# Mutating a nanobody against a penicillinase repressor

The target is a penicillinase repressor from a bacterium of the PVC group, or possibly one domain of that protein.

Target sequence: MAKKNIELTEGEWAIIQAVWENEPCAAPTVQEQIENRKNWSYSTVKTMMDRMVTKGLLATERIRNLILYRSAITRRQAQKGEITRAIKRAFDGALTPMMQFLLNNNKLSQKQLTELESLIKSKKKKLNVNR

The binder is a nanobody of 118 residues, numbered sequentially along the chain rather than by an antibody scheme.

Starting sequence: EVQLVESGGGLVQPGGSLRLSCAASDYTFSIYMMGWYRQAPGKGREFVAAIWSDGDTNYADSVKGRFTISRDNSKNTVYLQMNSLRAEDTAVYYCAAIDEDDLGPDYWGQGTQVTVSS

Co-folded model of the target and the binder:
């Protein structure tokens, strides 16, 4: 994975989520998808998407007169960037304080807790393979 | 809410120059992407140039090397210097402002006419 941290603006998040759901797609499709969240004109959406191409967040292909967009980053890459930014800004880069905050301030179901426990056990098991 | 007022349009001969200005009413001007768009009669609105809050700029291919966008945050104003004007640059030019980090609406001025003709 590239070393560079991917940090998306609110507008870029809205756009790339619409692209993931519809790719490959034209800019009007994205505008329609985000209309309930953003009151942006087509011109604004197109400008934002073209900048995202320049930034390496989207890619295009041309079919005759039509420009189709697709994401140049995965959902996982964007999620990692967003979580890393939140931990750095709100928790001084410390994972354990962030997890403690989530556990203490959110109502996790018993199913969610069991899933988290299983994930932690799986990670510890992998670390112990070479011991 | 942001109010945008364009000025500087007019009639100019091919090869001439014009400088457009767009004044914004909002003291948070520095956080906006500011853009210029144009619309010729019977055509859709097309992108011309943008200047982002970090100072980065983008241009349509048709205007690269001829047009320069700049901003003066102390005057809440964005400029478009248009050189080597051609007949195909004839359009109504609109200023736009977008808060890159907010889900609020984009803002548009009323437009200023640029006519390139002898």
């Amino acid at each position: 994975m590239a070393k560079k941290n991917i940090e998306l603006t609110e507008g870029e998040w809205a756009i790339i989520q619409a692209v993931w759901e519809n790719e490959p797609c034209a800019a009007p499709t994205v505008q329609e998808q985000i209309e309930n969240r953003k009151n942006w004109s087509y011109s604004t959406v197109k400008t934002m998407m073209d900048r995202m191409v320049t930034k390496g967040l989207l890619a295009t292909e041309r079919i005759r007169n039509l420009i189709l967009y697709r994401s140049a980053i995965t959902r996982r890459q964007a999620q990692k960037g967003e979580i890393t930014r939140a931990i750095k800004r709100a928790f001084d880069g410390a994972l354990t304080p962030m997890m403690q905050f989530l556990l203490n301030n959110n109502k996790l179901s018993q199913k969610q807790l069991t899933e988290l426990e299983s994930l932690i056990k799986s990670k510890k098991k992998k670390l112990n393979v070479n011991r | 809410e942001v109010q945008l007022v364009e000025s500087g349009g007019g009639l100019v001969q091919p090869g001439g120059s014009l400088r457009l200005s767009c004044a914004a009413s909002d003291y948070t001007f520095s956080i906006y992407m500011m853009g210029w768009y144009r619309q010729a009669p019977g055509k859709g609105r097309e992108f011309v140039a943008a200047i982002w809050s970090d100072g980065d700029t983008n241009y349509a291919d048709s205007v690269k090397g001829r047009f320069t966008i700049s901003r003066d945050n102390s005057k809440n104003t964005v400029y478009l210097q248009m050189n080597s004007l051609r007949a195909e640059d004839t359009a109504v030019y609109y200023c736009a402002a977008i808060d890159e980090d907010d889900l609020g609406p984009d803002y548009w001025g009323q437009g200023t006419q640029v006519t390139v003709s002898s």

The site on the target centres on a helix bearing Ser43, Thr44, Thr47, Met48, Asp50 and Arg51, together with the preceding loop, Lys38 to Ser41. In the starting design, the binder's framework residues Tyr37, Phe47 and Trp108 rest against this helix. CDR2 meets the target's Arg51 through Trp52, Asp54 and Asp56, while CDR3 lies along the loop around the target's Trp40.

No binding was measured: every structure and outcome here is a computed prediction.

## Ile98→Val + Asp99→Asn + Pro105→Lys

With Ile98→Val + Asp99→Asn + Pro105→Lys, the starting design is predicted to be far outperformed as a binder. All three positions lie in CDR3. Valine packs against the target's Trp40 and Thr44 just as isoleucine does, and residues 99 and 105 only graze the target's loop before and after. The contacts therefore do not explain the gain, and no single mutation can be credited. This variant becomes the best design so far.

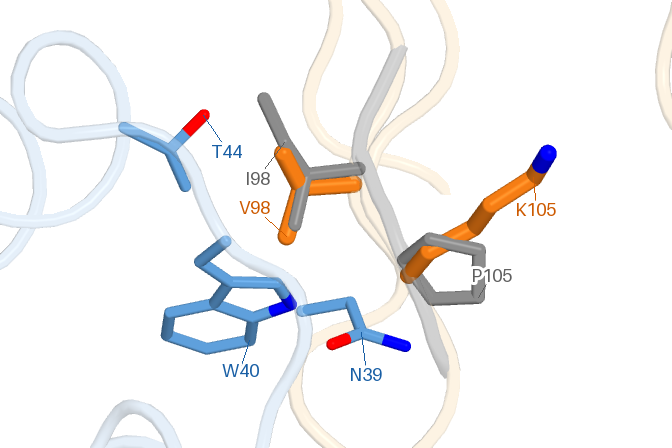
Ile98→Val and Pro105→Lys beside the target's Asn39, Trp40 and Thr44, with old side chains in gray, new ones in orange and target residues in blue. In every panel, a dashed line is a polar contact in that particular model; the text counts only contacts that most of the models share.

## Asp56→Gly + Asn99→Phe + Gly104→Ser

In the Asp56→Gly + Asn99→Phe + Gly104→Ser variant, the predicted interaction is greatly weakened, and no reliable pose emerges. Glycine at 56 removes a salt bridge to the target's Arg51, a plausible cost. The other mutations enlarge CDR3 residues next to the target's Trp40, to which Gly104 makes a backbone hydrogen bond, so the cause remains open.

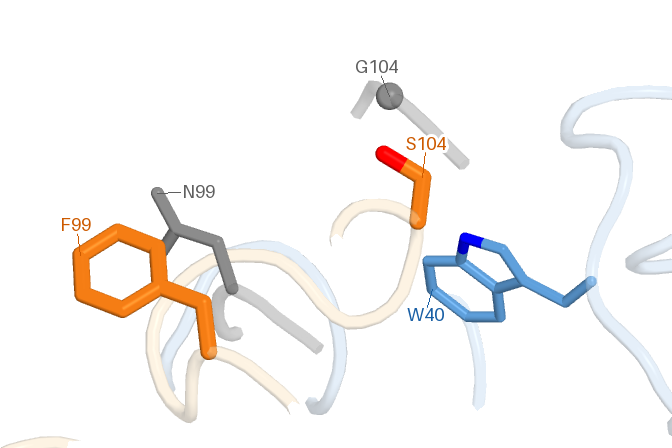
Gly104→Ser and Asn99→Phe near the target's Trp40.

## Asn58→Val + Asp102→Trp + Asp106→Pro

If Asn58→Val + Asp102→Trp + Asp106→Pro is introduced, the computed verdict is severe impairment, with no dependable placement of the binder. Asn58 and Asp102 make only marginal contact, but Asp106 in CDR3 packs against the target's Trp40 and Thr44 and hydrogen-bonds to its Ser41 and Thr44. Proline cannot reproduce that polar network, which makes it the likeliest culprit.

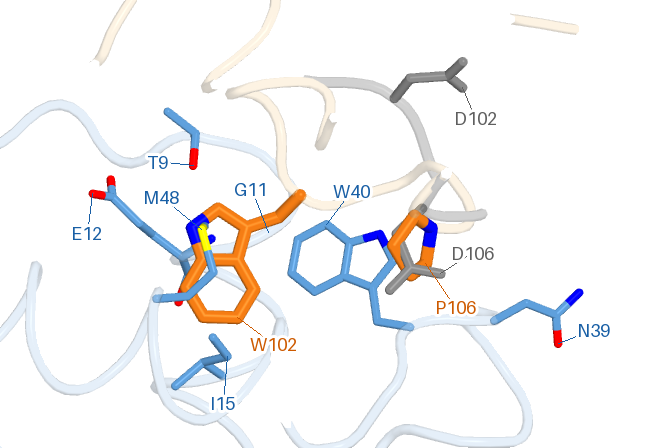
Asp106→Pro and Asp102→Trp, laid onto the earlier design's pose, with target residues including Asn39, Trp40 and Met48.

## Leu103→Glu + Lys105→Ser + Asp106→Leu

Consider Leu103→Glu + Lys105→Ser + Asp106→Leu, which is expected to worsen binding sharply. The binder again finds no convincing position. Leucine at 106 is close to aspartate in size but offers nothing to the hydroxyls of the target's Ser41 and Thr44. Replacing Leu103, which leans on the target's Lys38, and making CDR3 locally more acidic may also contribute.

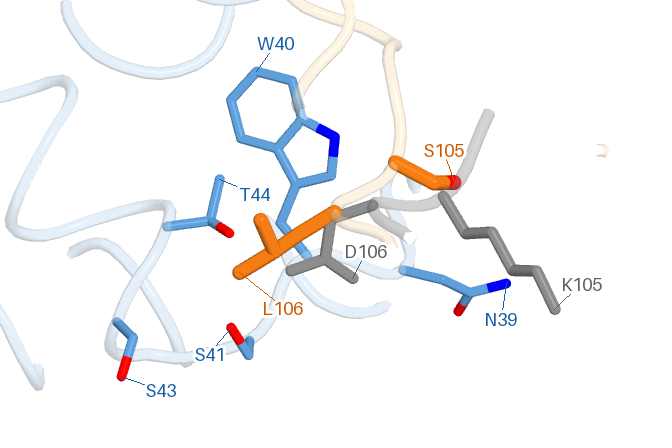
Asp106→Leu and Lys105→Ser, laid onto the earlier design's pose, near the target's Trp40, Ser41 and Thr44.

## Trp52→Phe + Asp102→Asn + Leu103→Phe

If Trp52→Phe + Asp102→Asn + Leu103→Phe goes ahead, the best design so far is predicted to be roughly matched. The smaller ring at 52 keeps the target's Arg51 but loses its Thr47 and Met48. The binder's Phe47 also leaves Thr47, although its Met33 reaches Met48. Asn102 stays peripheral, while Phe103 spreads across the target's Glu10, Ala14, Ile34, Trp40 and their neighbours and makes a backbone hydrogen bond to Asn39. Gains in CDR3 may offset losses on the helix, and the variant is not kept.

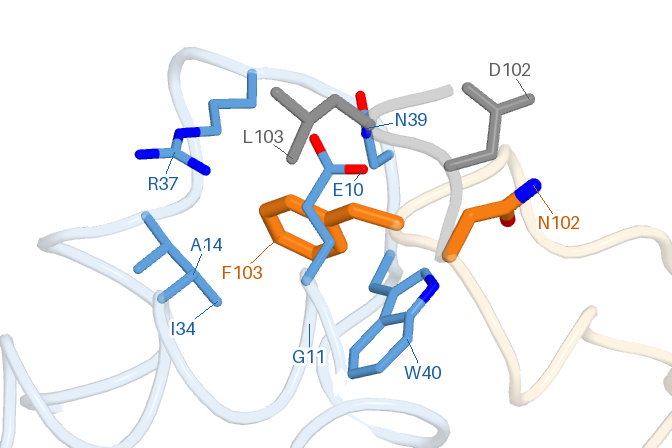
Leu103→Phe and Asp102→Asn among the target's Glu10, Ala14, Ile34, Asn39 and Trp40.

## Leu103→Gly

In the Leu103→Gly variant, the modelled interaction is weakened. Leucine packs against the target's Lys38, whereas glycine merely brushes Arg37, Lys38 and Trp40. In this version of CDR3, the packing appears to be lost with nothing to replace it, and leucine stays.

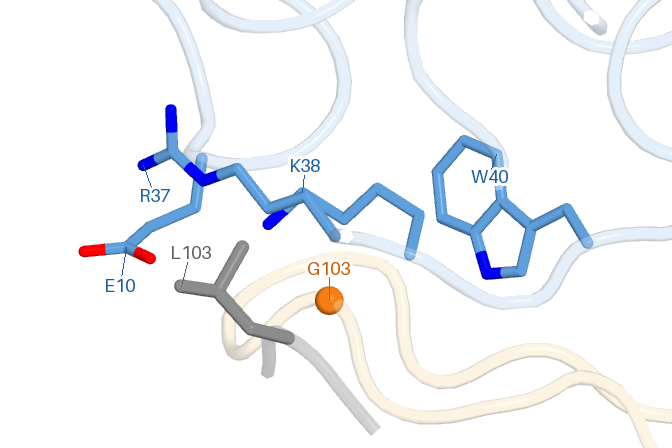
Leu103→Gly near the target's Arg37, Lys38 and Trp40.

## Asp102→Thr + Gly104→Ser + Asp106→Asn

If Asp102→Thr + Gly104→Ser + Asp106→Asn is introduced, the predicted result is a large impairment and an unresolved pose. Asparagine keeps the shape of Asp106 but exchanges a charged oxygen for an amide donor, which may suit the target's Ser41 and Thr44 poorly. Serine at 104 also appears in an earlier weakened variant, however, so Asn106 cannot be blamed alone.

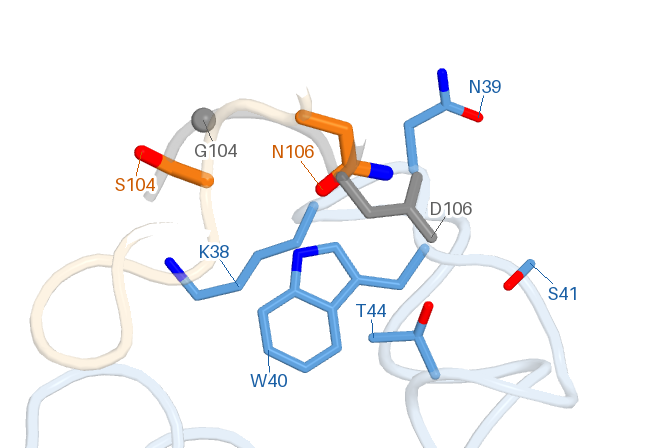
Asp106→Asn and Gly104→Ser beside the target's Trp40, Ser41 and Thr44.

## Asn58→Leu

Consider Asn58→Leu, which is predicted to improve binding. Asparagine at this CDR2 position scarcely reaches the target's Arg51 and Thr54, while leucine packs against its Asp50. Elsewhere, the binder's Met33 gains contact with the target's Met48, and its Glu100 forms a salt bridge with Arg51. The nonpolar side chain probably helps seat the binder along the helix. The mutation is carried forward.

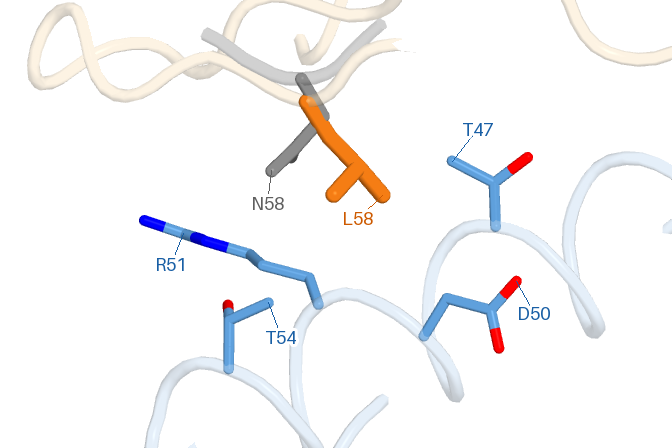
Asn58→Leu beside the target's Thr47, Asp50, Arg51 and Thr54.

## Leu58→Met + Asp101→Thr + Asp106→Phe

With Leu58→Met + Asp101→Thr + Asp106→Phe, the best design so far is expected to remain much the better binder, and the variant has no trustworthy pose. Besides altering the new contact at 58, it replaces Asp101, which hydrogen-bonds to the backbone of the target's Glu10. It also puts a bulky ring where Asp106 meets the target's Ser41 and Thr44, probably the most disruptive step.

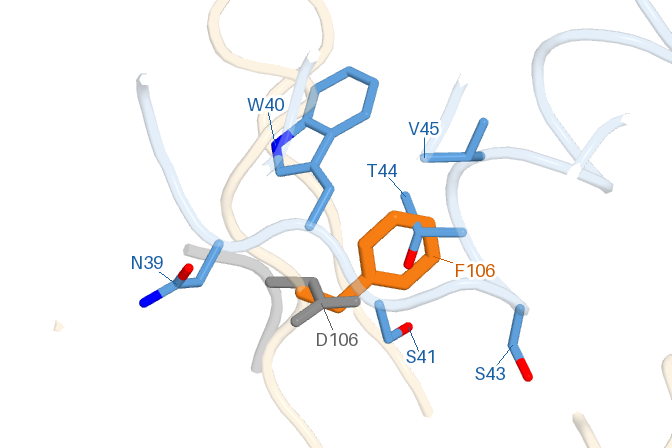
Asp106→Phe, laid onto the earlier design's pose, near the target's Trp40, Ser41, Ser43 and Thr44.

## Ala50→Phe

In the Ala50→Phe variant, the computed interaction is far weaker, and the binder cannot be placed with confidence. Ala50 in CDR2 only just touches the target's Thr47, which the binder's Tyr37, Phe47 and Trp52 already surround. Slight contact evidently need not mean spare room: another ring probably crowds the helix.

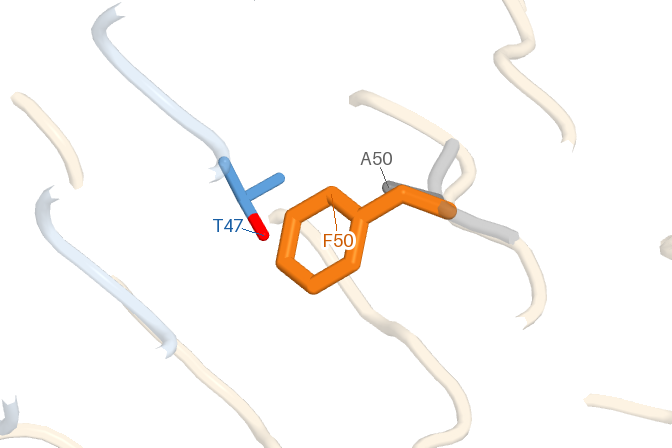
Ala50→Phe next to the target's Thr47.

## Tyr32→Glu

If Tyr32→Glu is introduced, the predicted verdict is essentially no change. Tyrosine at this CDR1 position has no steady contact, and glutamate only skims the target's Thr9 and Met48. The binder's Gly104 gains a backbone hydrogen bond to the target's Asn39, while Val98 lets go of the target's Thr44, and Glu100 of its Thr9 and Gly11. These shifts seem to cancel, and the mutation is set aside.

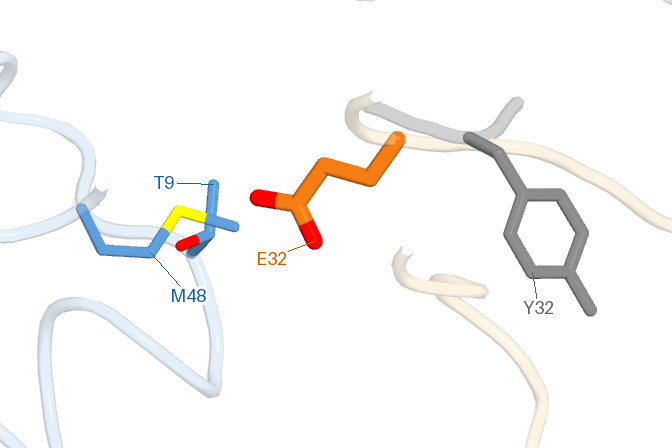
Tyr32→Glu near the target's Thr9 and Met48.

## Leu58→Phe + Val98→Asp + Glu100→Phe

Consider Leu58→Phe + Val98→Asp + Glu100→Phe, which is modelled as worsening binding greatly and yields no settled pose. Aspartate brings a charge to where Val98 packs against the target's Trp40, likely a costly place to bury one. Phe100 gives up the salt bridge to the target's Arg51, and Phe58 adds bulk by its Asp50. Their effects cannot be separated.

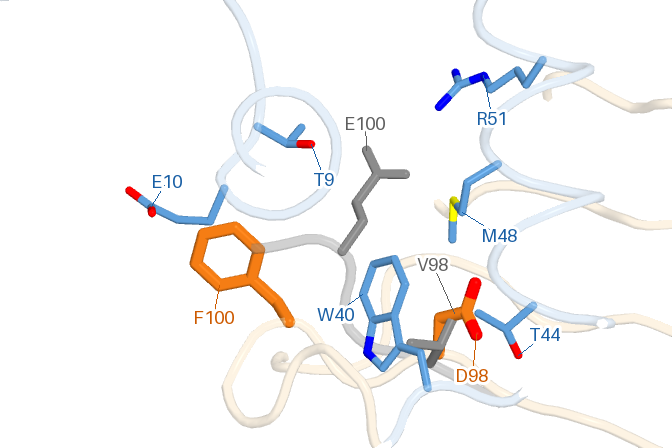
Glu100→Phe and Val98→Asp, laid onto the earlier design's pose, near the target's Trp40, Thr44, Met48 and Arg51.

## Asp101→Asn + Leu103→Phe + Asp106→Asn

If Asp101→Asn + Leu103→Phe + Asp106→Asn goes ahead, the best design so far keeps a wide predicted lead, and the variant's placement is uncertain. Leu103 by now packs on the target's Ala14 and Trp40, and phenylalanine there was tolerated in an earlier combination. Suspicion thus falls on the lost carboxylates, especially that of Asp106, this time without serine at 104.

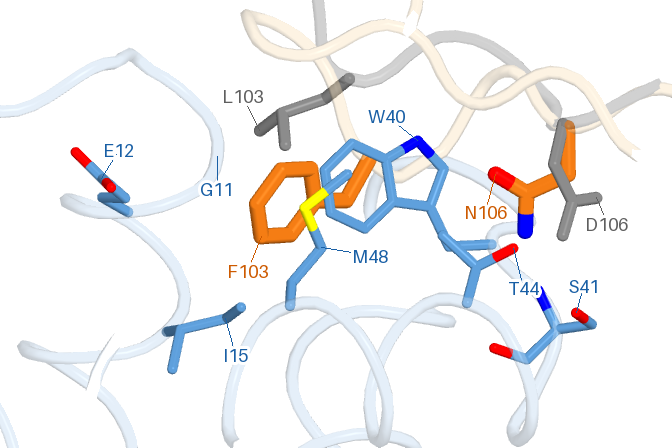
Leu103→Phe and Asp106→Asn, laid onto the earlier design's pose, near the target's Ile15, Trp40, Ser41 and Thr44.

## Glu100→Asp

In the Glu100→Asp variant, the predicted interaction is about preserved. The shorter acid loses the salt bridge to the target's Arg51 but gains hydrogen bonds to its Thr9 and the backbone of Glu10, along with packing on Trp40. Either acid sits near the like charge of the target's Glu12. This salt bridge therefore seems replaceable, though the variant is not adopted.

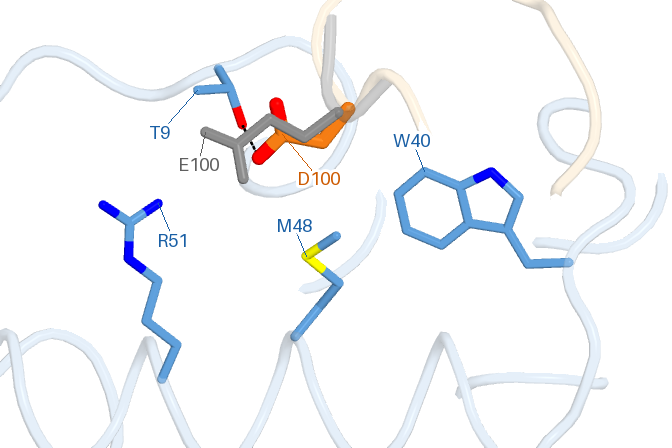
Glu100→Asp among the target's Thr9, Trp40, Met48 and Arg51.

## Tyr32→Glu + Leu103→Gly + Gly104→Arg

If Tyr32→Glu + Leu103→Gly + Gly104→Arg is introduced, the computed verdict is improvement. Gly103 trades leucine's packing for backbone hydrogen bonds to the target's Lys38 and Trp40, and the backbone of Arg104 pairs with that of the target's Asn39. The binder's Trp108 gains packing on the target's Ser41, while Val98 and Glu100 lose the same contacts as with Tyr32→Glu alone.

By itself Glu32 was neutral, and Gly103 was harmful in an earlier design, but Arg104 is never tested alone. The combination may let CDR3 lie backbone to backbone with the target's loop. All three mutations are kept.

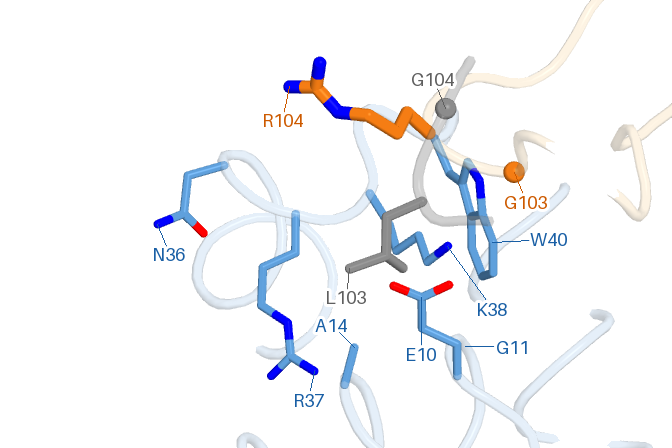
Leu103→Gly and Gly104→Arg near the target's Arg37, Lys38 and Trp40.

## Leu58→Phe + Val98→Pro + Asp106→Tyr

Consider Leu58→Phe + Val98→Pro + Asp106→Tyr, which is expected to worsen binding substantially. The binder adopts a different pose. Phe58 lies on the target's Ile63, Leu66 and Leu68, Tyr106 meets its Pro28, and Pro98 grazes its Asn65. The original grip on the target's Trp40, Ser41 and Thr44 is presumably no longer sustainable, and the new hydrophobic contacts do not make up for it.

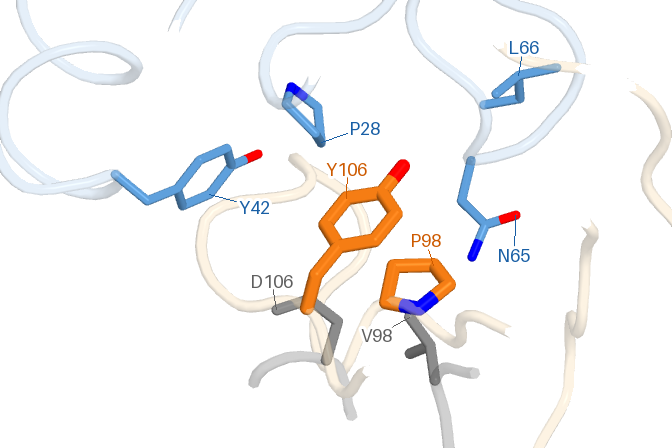
Asp106→Tyr and Val98→Pro, with the old binder laid onto the new pose, near the target's Pro28, Tyr42, Asn65 and Leu66.

## The final design

The best design overall carries Tyr32→Glu + Asn58→Leu + Ile98→Val + Asp99→Asn + Leu103→Gly + Gly104→Arg + Pro105→Lys. It is predicted to bind far better than the starting design, with a confidently modelled interface.

Final sequence: EVQLVESGGGLVQPGGSLRLSCAASDYTFSIEMMGWYRQAPGKGREFVAAIWSDGDTLYADSVKGRFTISRDNSKNTVYLQMNSLRAEDTAVYYCAAVNEDDGRKDYWGQGTQVTVSS

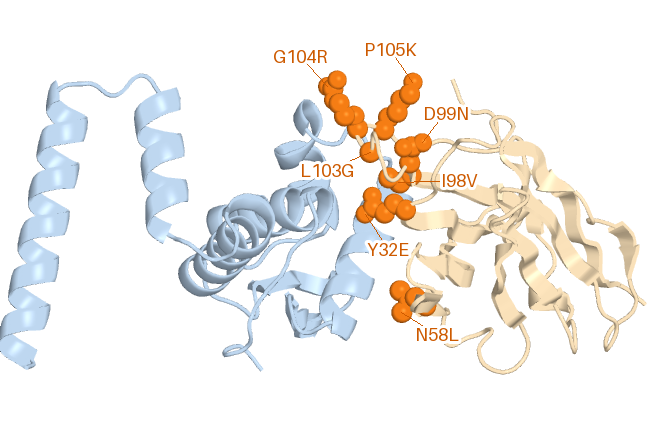
The whole final complex, with the target in pale blue, the binder in pale orange and the side chains that differ from the start as orange spheres.

## What this target wants from a binder

Along the target's helix, the predictions favor aromatic residues at binder positions 37, 47, 52 and 108, methionine at 33 against the target's Met48, and leucine at 58 against its Asp50. Acids at binder positions 54 and 56 pair with the target's Arg51. Position 50 appears to need a small side chain.

At the target's loop, they favor a compact hydrophobic residue at binder position 98 against Trp40, and aspartate at 106 to hydrogen-bond with Ser41 and Thr44. Every variant lacking Asp106 fares far worse, although each carries other mutations too. Binder positions 103 and 104 contribute through their backbones, with glycine at 103 favored only alongside Glu32 and Arg104.

The predictions argue against bulk at 50 and, less directly, against replacing Asp106, placing charge or proline at 98, or removing the acid at 56.